The target is a GNAT family N-acetyltransferase from Limosilactobacillus.

Target sequence: MDHKITIIPTSQITHQHMALYLTADPEEAVVNKYLPRCAAFELRIAHELAGVILLEPLDYQQIEIKNIAVAAHFQGHGYGKALVQFAKRYARLHQATSLVVGTGSTSVEPLLLYQKCGFRPYQIDQDFFTRNYHQPIYEHGIRLRDMIRLVVHLQ

Starting minibinder sequence: SSKDAKALASALEEIAKTTDMKSLAKAVIEIVSQLRKKGRHKLVFIVVDMFFMFFGFVEDDDDDEEDEEEREFDPEEIKKFVKRIAKYLKEN

Predicted complex (target, then binder):
Amino acid sequence: MDHKITIIPTSQITHQHMALYLTADPEEAVVNKYLPRCAAFELRIAHELAGVILLEPLDYQQIEIKNIAVAAHFQGHGYGKALVQFAKRYARLHQATSLVVGTGSTSVEPLLLYQKCGFRPYQIDQDFFTRNYHQPIYEHGIRLRDMIRLVVHLQ
Amino acid sequence: SSKDAKALASALEEIAKTTDMKSLAKAVIEIVSQLRKKGRHKLVFIVVDMFFMFFGFVEDDDDDEEDEEEREFDPEEIKKFVKRIAKYLKEN
Repeated sequence: MDHKITIIPTSQITHQHMALYLTADPEEAVVNKYLPRCAAFELRIAHELAGVILLEPLDYQQIEIKNIAVAAHFQGHGYGKALVQFAKRYARLHQATSLVVGTGSTSVEPLLLYQKCGFRPYQIDQDFFTRNYHQPIYEHGIRLRDMIRLVVHLQ
Repeated sequence: SSKDAKALASALEEIAKTTDMKSLAKAVIEIVSQLRKKGRHKLVFIVVDMFFMFFGFVEDDDDDEEDEEEREFDPEEIKKFVKRIAKYLKEN
């Protein structure tokens, strides 16, 4: 069986796509606010939707990963890394000089993923999740309050 | 605008000569650079989207960081890509 990973533009956002976005960012109203500003891409394995990524150009030099998720039964196969590597290629083609991401201070797996991909923390946005979300978010038994912002410089 | 058309036509000719991902990406980056210098940022977004629409992003399991040299593509897909970009620029 071919092990190639294919990432392509999302032509139409479906309920399946939204369900994946919500696994990464649990409040639909928040996702719906940034979704129109993003370029949407998806990872497919044997015609099945395995992952999603949303990329927002912040300016002419910087692109942000706004949402990234891998479907539960596809996790543990390096597809999150593939999506981040794709984001780097996307940013390089735009001639952006950096790629940024924000994730929760309690979001252990994303923090590890981004740092393995060369991202480094550069800012703590305290109380981001308590100010911008209507419902409390808990991870690993800890109320998520703060966003850690990370950057990788390209070129 | 006439200078923009000449610069883009030259870059499109370079894309038409490519046969691998490394050469294609380099040529697309040149188009993006020219569009950015002219302040045509909406066109940059569209060109990059079209690139991924035609070619996607493909990664083998065994190479995580430098896969620029792995993929070759059908010259007919290159011609379709060039034609689509040229048509879009004519309309805008």

None of these binders has been made or tested, so every structure and outcome is computed rather than measured.

## Mutant 1

The binder carrying D49K and F57Y is predicted to outperform the starting design, and becomes the incumbent. Like Phe57, the loop residue Tyr57 forms a backbone hydrogen bond with target Ile7 and rests against Ile7, Phe86 and Arg89, though it no longer packs against Gln85. Lys49 reverses a charge on helix 3 but only grazes target Pro9. The contacts do not explain the gain.

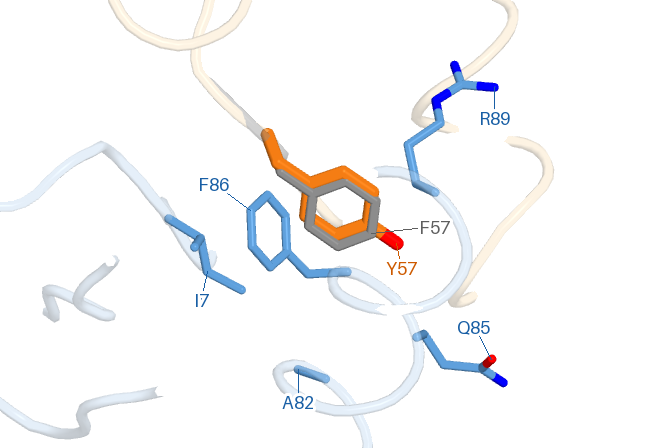
F57Y, with the old side chain in gray, the new one in orange, and target Ile7, Phe86 and Arg89 among the residues in blue. Dashes in these pictures mark polar contacts in a single prediction; the text goes by what most predictions agree on, which may be fewer bonds.

## Mutant 2

Together, V32Y, G56I and E65Q push predicted binding sharply downward, leaving no reliable model of the complex. The incumbent's Val32, on helix 2, sits against target His94 and Gln95, where tyrosine may be too bulky. Binder Gly56 and Glu65 make little contact, although losing glycine could restrict the loop.

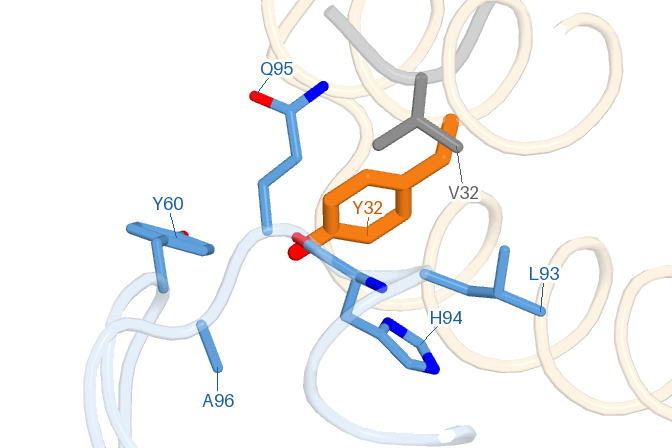
V32Y, overlaid on the incumbent's pose near target Leu93, His94 and Gln95.

## Mutant 3

Predicted affinity for the mutant with S33G and E59P goes up, making it the incumbent. Pro59 trades the backbone hydrogen bond between Glu59 and target Ile5 for packing against Ile5 and Ala82, while binder Val58 leaves target Lys4. Proline may suit this nonpolar patch and stiffen the loop. Gly33 only brushes target Gln95, as serine does, but may also contribute.

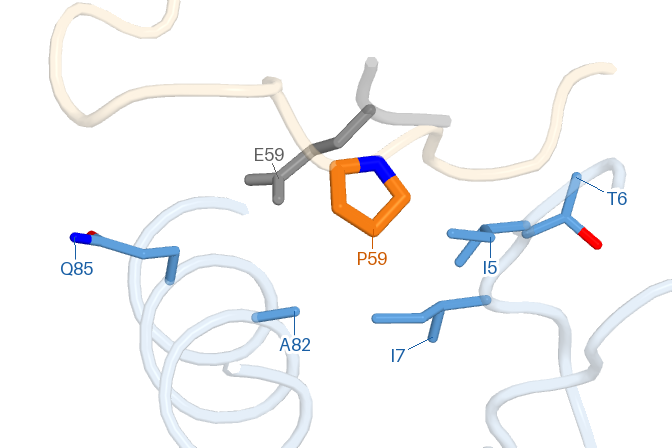
E59P beside target Ile5, Ile7 and Ala82.

## Mutant 4

With I29T, D63E and Y88A, the binder roughly matches the incumbent in modelled binding and is not kept. On helix 2, the smaller Thr29 retains the backbone hydrogen bond to target Gln95 but loses isoleucine's contact with Leu93. Glu63 preserves the salt bridge to target Lys81, while the one from binder Glu69 to target Arg89 disappears. Binder position 88 has no lasting target contact.

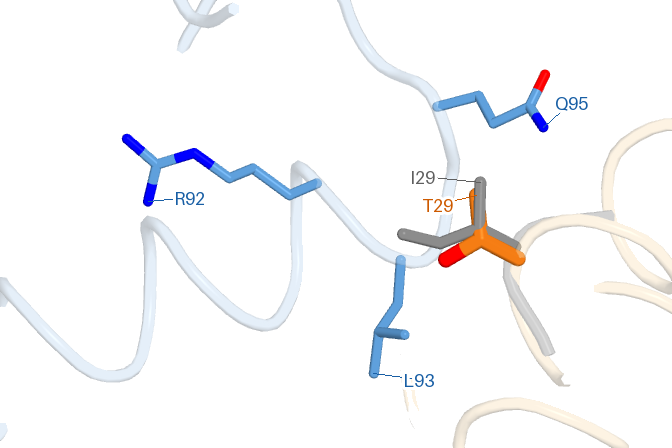
I29T beside target Arg92, Leu93 and Gln95.

## Mutant 5

The changes G33L, V58H and P59V leave predicted binding about where it is, so the incumbent stays. Leu33 reaches target Gln95, His58 lies against target Lys4 and Thr6, and Val59 restores the backbone bond to target Ile5, having the amide hydrogen that proline lacks. Target Gln95 also gains a hydrogen bond from binder Arg36 and loses one with binder Ile29. Extra contacts need not improve a design.

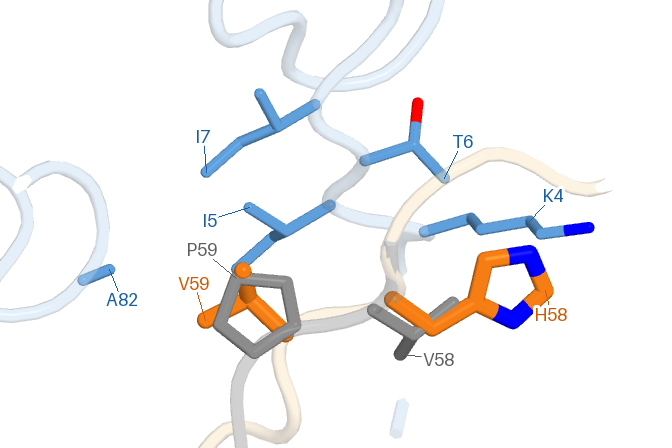
P59V and V58H along target Lys4, Ile5, Thr6 and Ile7.

## Mutant 6

Computed affinity for the G33V, F45I and Y57H mutant falls steeply, and its placement on the target is uncertain. In the incumbent, Phe45 on helix 3 meets target Pro57 and His94, while Tyr57 covers target Ile7, Phe86 and Arg89. Branched isoleucine and smaller, polar histidine may fill these sites poorly. G33V seems a weaker suspect, since leucine is tolerated there.

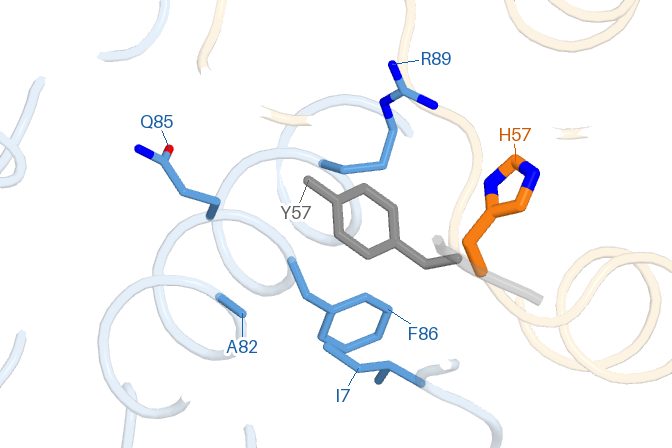
Y57H, overlaid on the incumbent's pose near target Ile7, Phe86 and Arg89.

## Mutant 7

The binder carrying F45V and Y57V is predicted to fall far short of the incumbent, with no dependable docking. The same rings are removed, now with Gly33 intact. Valine is hydrophobic but probably too short to replace them, though the loss cannot be assigned to either position alone.

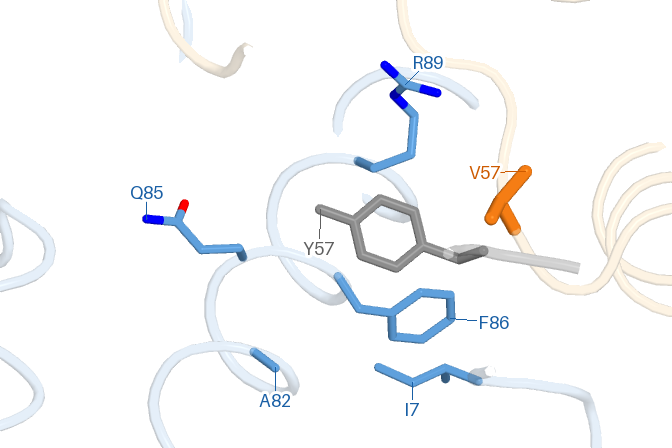
Y57V, overlaid on the incumbent's pose near target Ile7, Phe86 and Arg89.

## Mutant 8

Combining F51A and V58A drives predicted binding far down, and no trustworthy complex emerges. Phe51, on helix 3, normally leans on target Leu93, whereas Val58 only skims target Ile5 and Thr6. Losing the ring's hydrophobic contact is therefore the likelier cause.

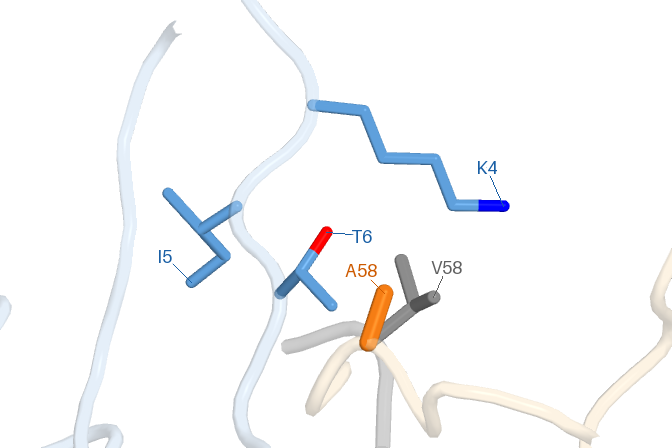
V58A beside target Lys4, Ile5 and Thr6.

## Mutant 9

Predicted affinity with V32H and G33Q drops greatly, and the binding arrangement is unresolved. As in mutant 2, a ring replaces the compact Val32 next to target His94, which suggests limited room there. Gln33 also adds bulk near target Gln95 and may share the blame.

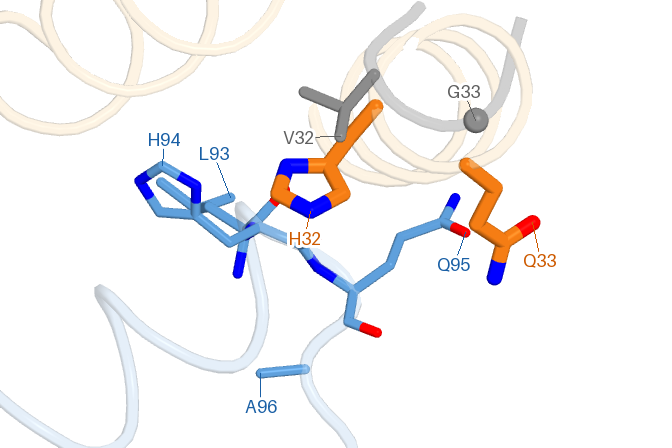
V32H and G33Q, overlaid on the incumbent's pose near target His94 and Gln95.

## Mutant 10

Carrying I29L and F52V, the binder does far worse than the incumbent in predicted binding and cannot be placed reliably. Phe52, on helix 3, normally nestles among target Pro9, Phe41, Phe86, Arg89, Tyr90 and Leu93. Valine would probably leave much of this largely hydrophobic pocket empty. I29L, beside target Leu93 and Gln95, is chemically milder.

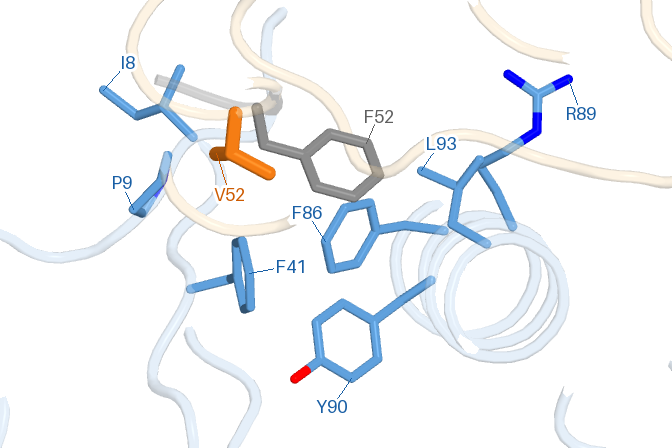
F52V, overlaid on the incumbent's pose among target Pro9, Phe41, Phe86 and Tyr90.

## Mutant 11

The pair V44A and K49H hardly moves predicted binding and is not carried forward. On helix 3, Ala44 gives up most of valine's contact with target His94, while His49 rests on target Pro9 as the incumbent's lysine does. Binder Arg36 gains a hydrogen bond to the backbone of target Gln95. Both changed positions appear fairly forgiving.

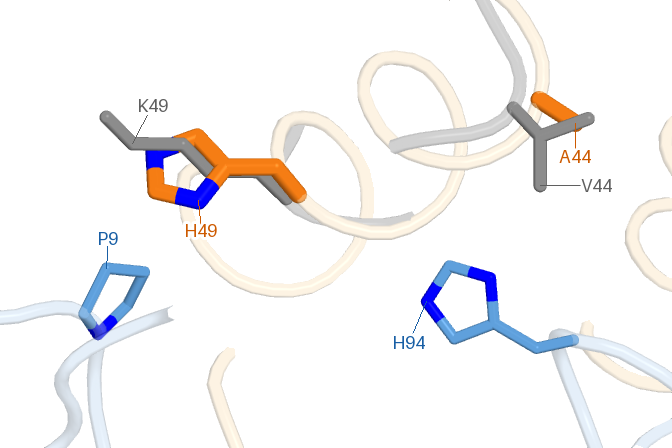
K49H and V44A with target Pro9 and His94.

## Mutant 12

Expected affinity for the M21R and F52T mutant plunges, with no credible bound structure. Small, polar threonine seems a poor substitute for Phe52 in the target's aromatic pocket. Met21, on helix 2, only grazes target Arg89, but arginine there could add charge repulsion.

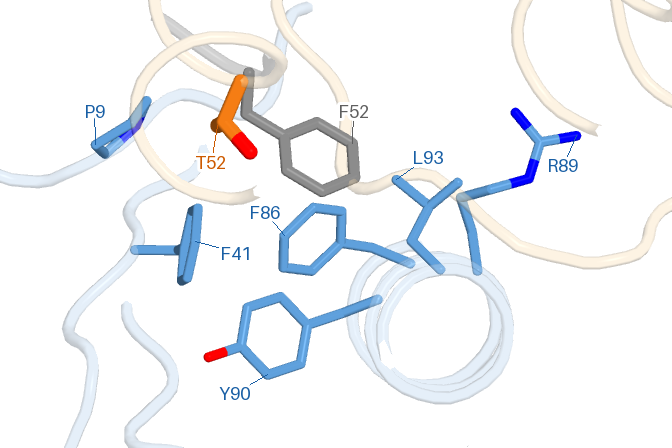
F52T, overlaid on the incumbent's pose among target Phe41, Phe86, Arg89 and Tyr90.

## Mutant 13

The binder with F45L, V48M and E65Y trails the incumbent badly in modelled binding, and its position is undetermined. Val48, on helix 3, normally fits against target Tyr90, Leu93 and His94. Longer methionine may crowd that spot, while Leu45 removes a flat ring from target Pro57 and His94. Glu65, on helix 4, scarcely meets target Gln85 and seems less likely to matter.

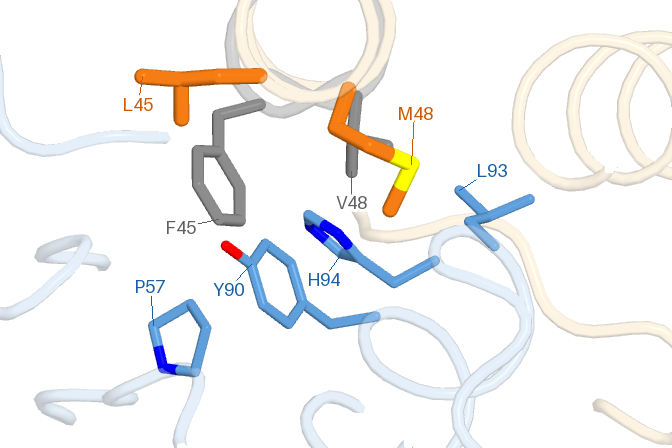
F45L and V48M, overlaid on the incumbent's pose near target Pro57, Tyr90, Leu93 and His94.

## Mutant 14

Together, F52V, D63E and E68T send predicted binding far lower, again without a reliable complex. D63E is tolerated in mutant 4, and Glu68 on helix 4 only brushes target Arg89. Suspicion thus returns to the loss of Phe52, although that change is not isolated.

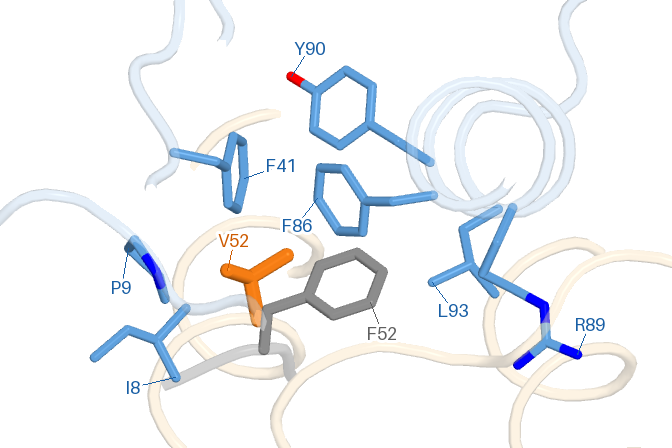
F52V, overlaid on the incumbent's pose among target Phe41, Phe86, Tyr90 and Leu93.

## Mutant 15

Predicted affinity with I29T, K38Q and M53E rises, and this mutant becomes the incumbent. Thr29 again keeps target Gln95 and releases Leu93, but now binder Val28 settles against that leucine and binder Met21 against target Arg89. Glu53 touches target Pro9 as methionine does, and binder position 38 stays off the interface. The new helix 2 packing may help, but I29T brings no gain in mutant 4, so credit belongs to the combination.

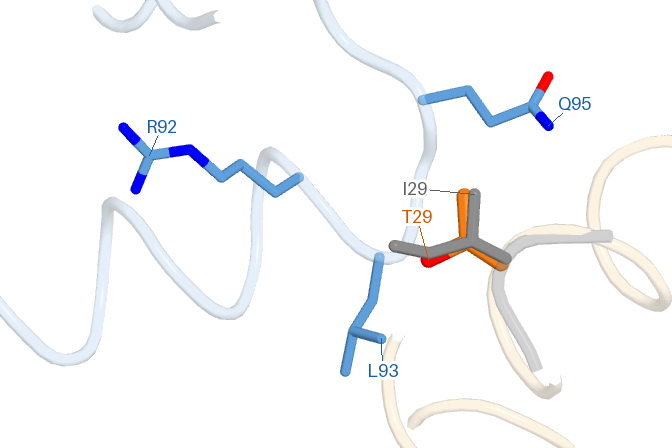
I29T beside target Arg92, Leu93 and Gln95.

## Mutant 16

The binder carrying R36Q and Y57M is expected to bind far more weakly than the incumbent. From helix 2, Arg36 hydrogen bonds to the backbones of target Tyr60 and His94 and lies against Tyr60, whereas the shorter glutamine keeps only the His94 bond. Met57 retains the backbone bond to target Ile7 and contact with Phe86, but trades packing against Ile7 and Arg89 for Gln85. A new contact from binder Pro59 to target Ile7 apparently cannot compensate.

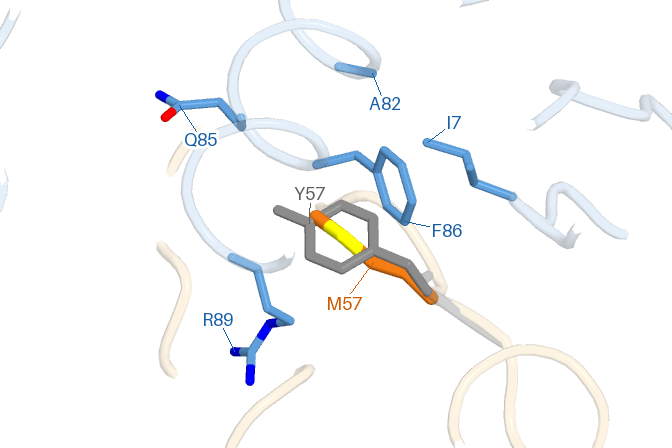
Y57M beside target Ile7, Gln85, Phe86 and Arg89.

## Mutant 17

The changes A25L, G33A and E91A leave computed binding about level and are not kept. Leu25, on helix 2, takes over from Met21 against target Arg89, whose salt bridge switches from binder Glu69 to Glu68. Packing against target Gln95 likewise passes from binder Thr29 to Val32. These exchanges may simply cancel out. Binder Ala33 remains a glancing contact, and Ala91 makes no steady one.

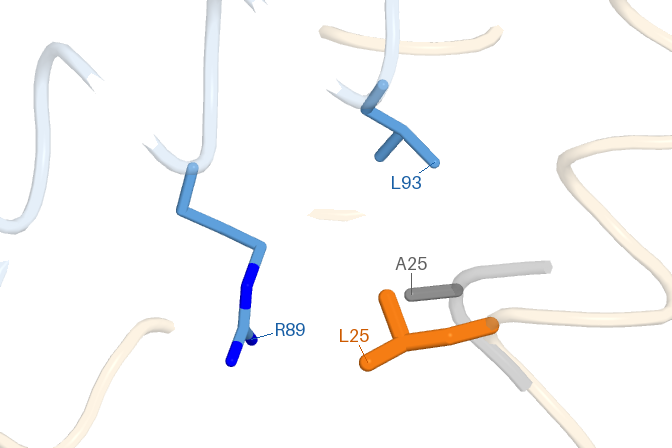
A25L beside target Arg89 and Leu93.

## Mutant 18

Predicted affinity for the V58Q and D60E mutant stays about the same, and the incumbent stands. The longer Gln58 reaches target Thr6 and Glu60 skims target Lys4, but binder Pro59 loses its packing against target Ala82. As in mutant 5, added contact along this stretch of loop brings no clear benefit.

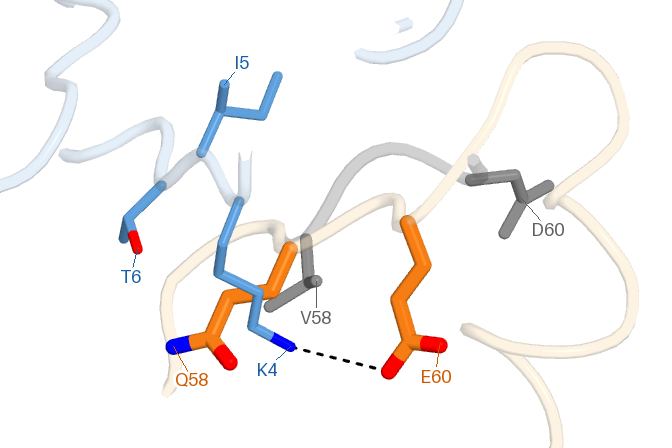
V58Q and D60E along target Lys4, Ile5 and Thr6.

## What the predictions favor

The best design is mutant 15, which carries I29T, S33G, K38Q, D49K, M53E, F57Y and E59P. It is predicted to bind far better than the starting design, with a confidently modelled interface.

Final sequence: SSKDAKALASALEEIAKTTDMKSLAKAVTEIVGQLRKQGRHKLVFIVVKMFFEFFGYVPDDDDDEEDEEEREFDPEEIKKFVKRIAKYLKEN

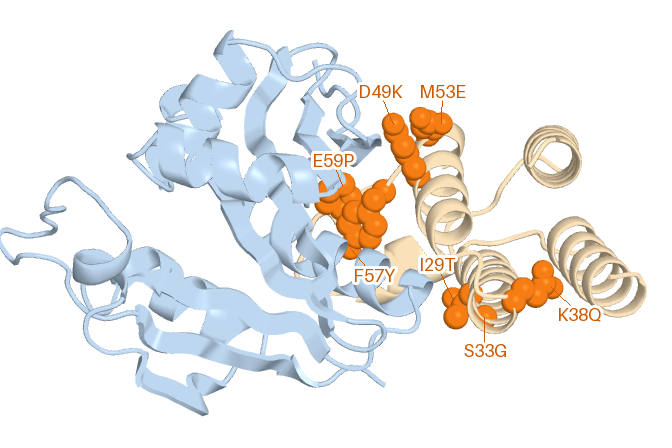
The final complex, with the target in pale blue, the binder in pale orange and side chains that differ from the start as orange spheres.

The predictions favor a hydrophobic face on helix 3. A large aromatic residue, Phe52, fills the target pocket around Phe41, Phe86 and Tyr90. Beside it, the binder's Phe45 and Phe51 rings and its compact Val48, joined by Val32 from helix 2, cover target Leu93 and His94. Around this core, the models favor the long hydrogen bond donor Arg36 reaching the target backbone, and an aromatic residue at binder position 57 against target Ile7, Phe86 and Arg89. Binder Pro59 adds nonpolar packing, and Glu69 pairs with target Arg89.

Because every mutant combines changes, these preferences are inferences. Binder positions 33, 44, 49, 58 and 59 accept some variety, though extra contacts there do not reliably help. The predictions argue against shrinking or removing the rings at binder positions 45, 51, 52 and 57, enlarging Val32 or Val48, and shortening Arg36.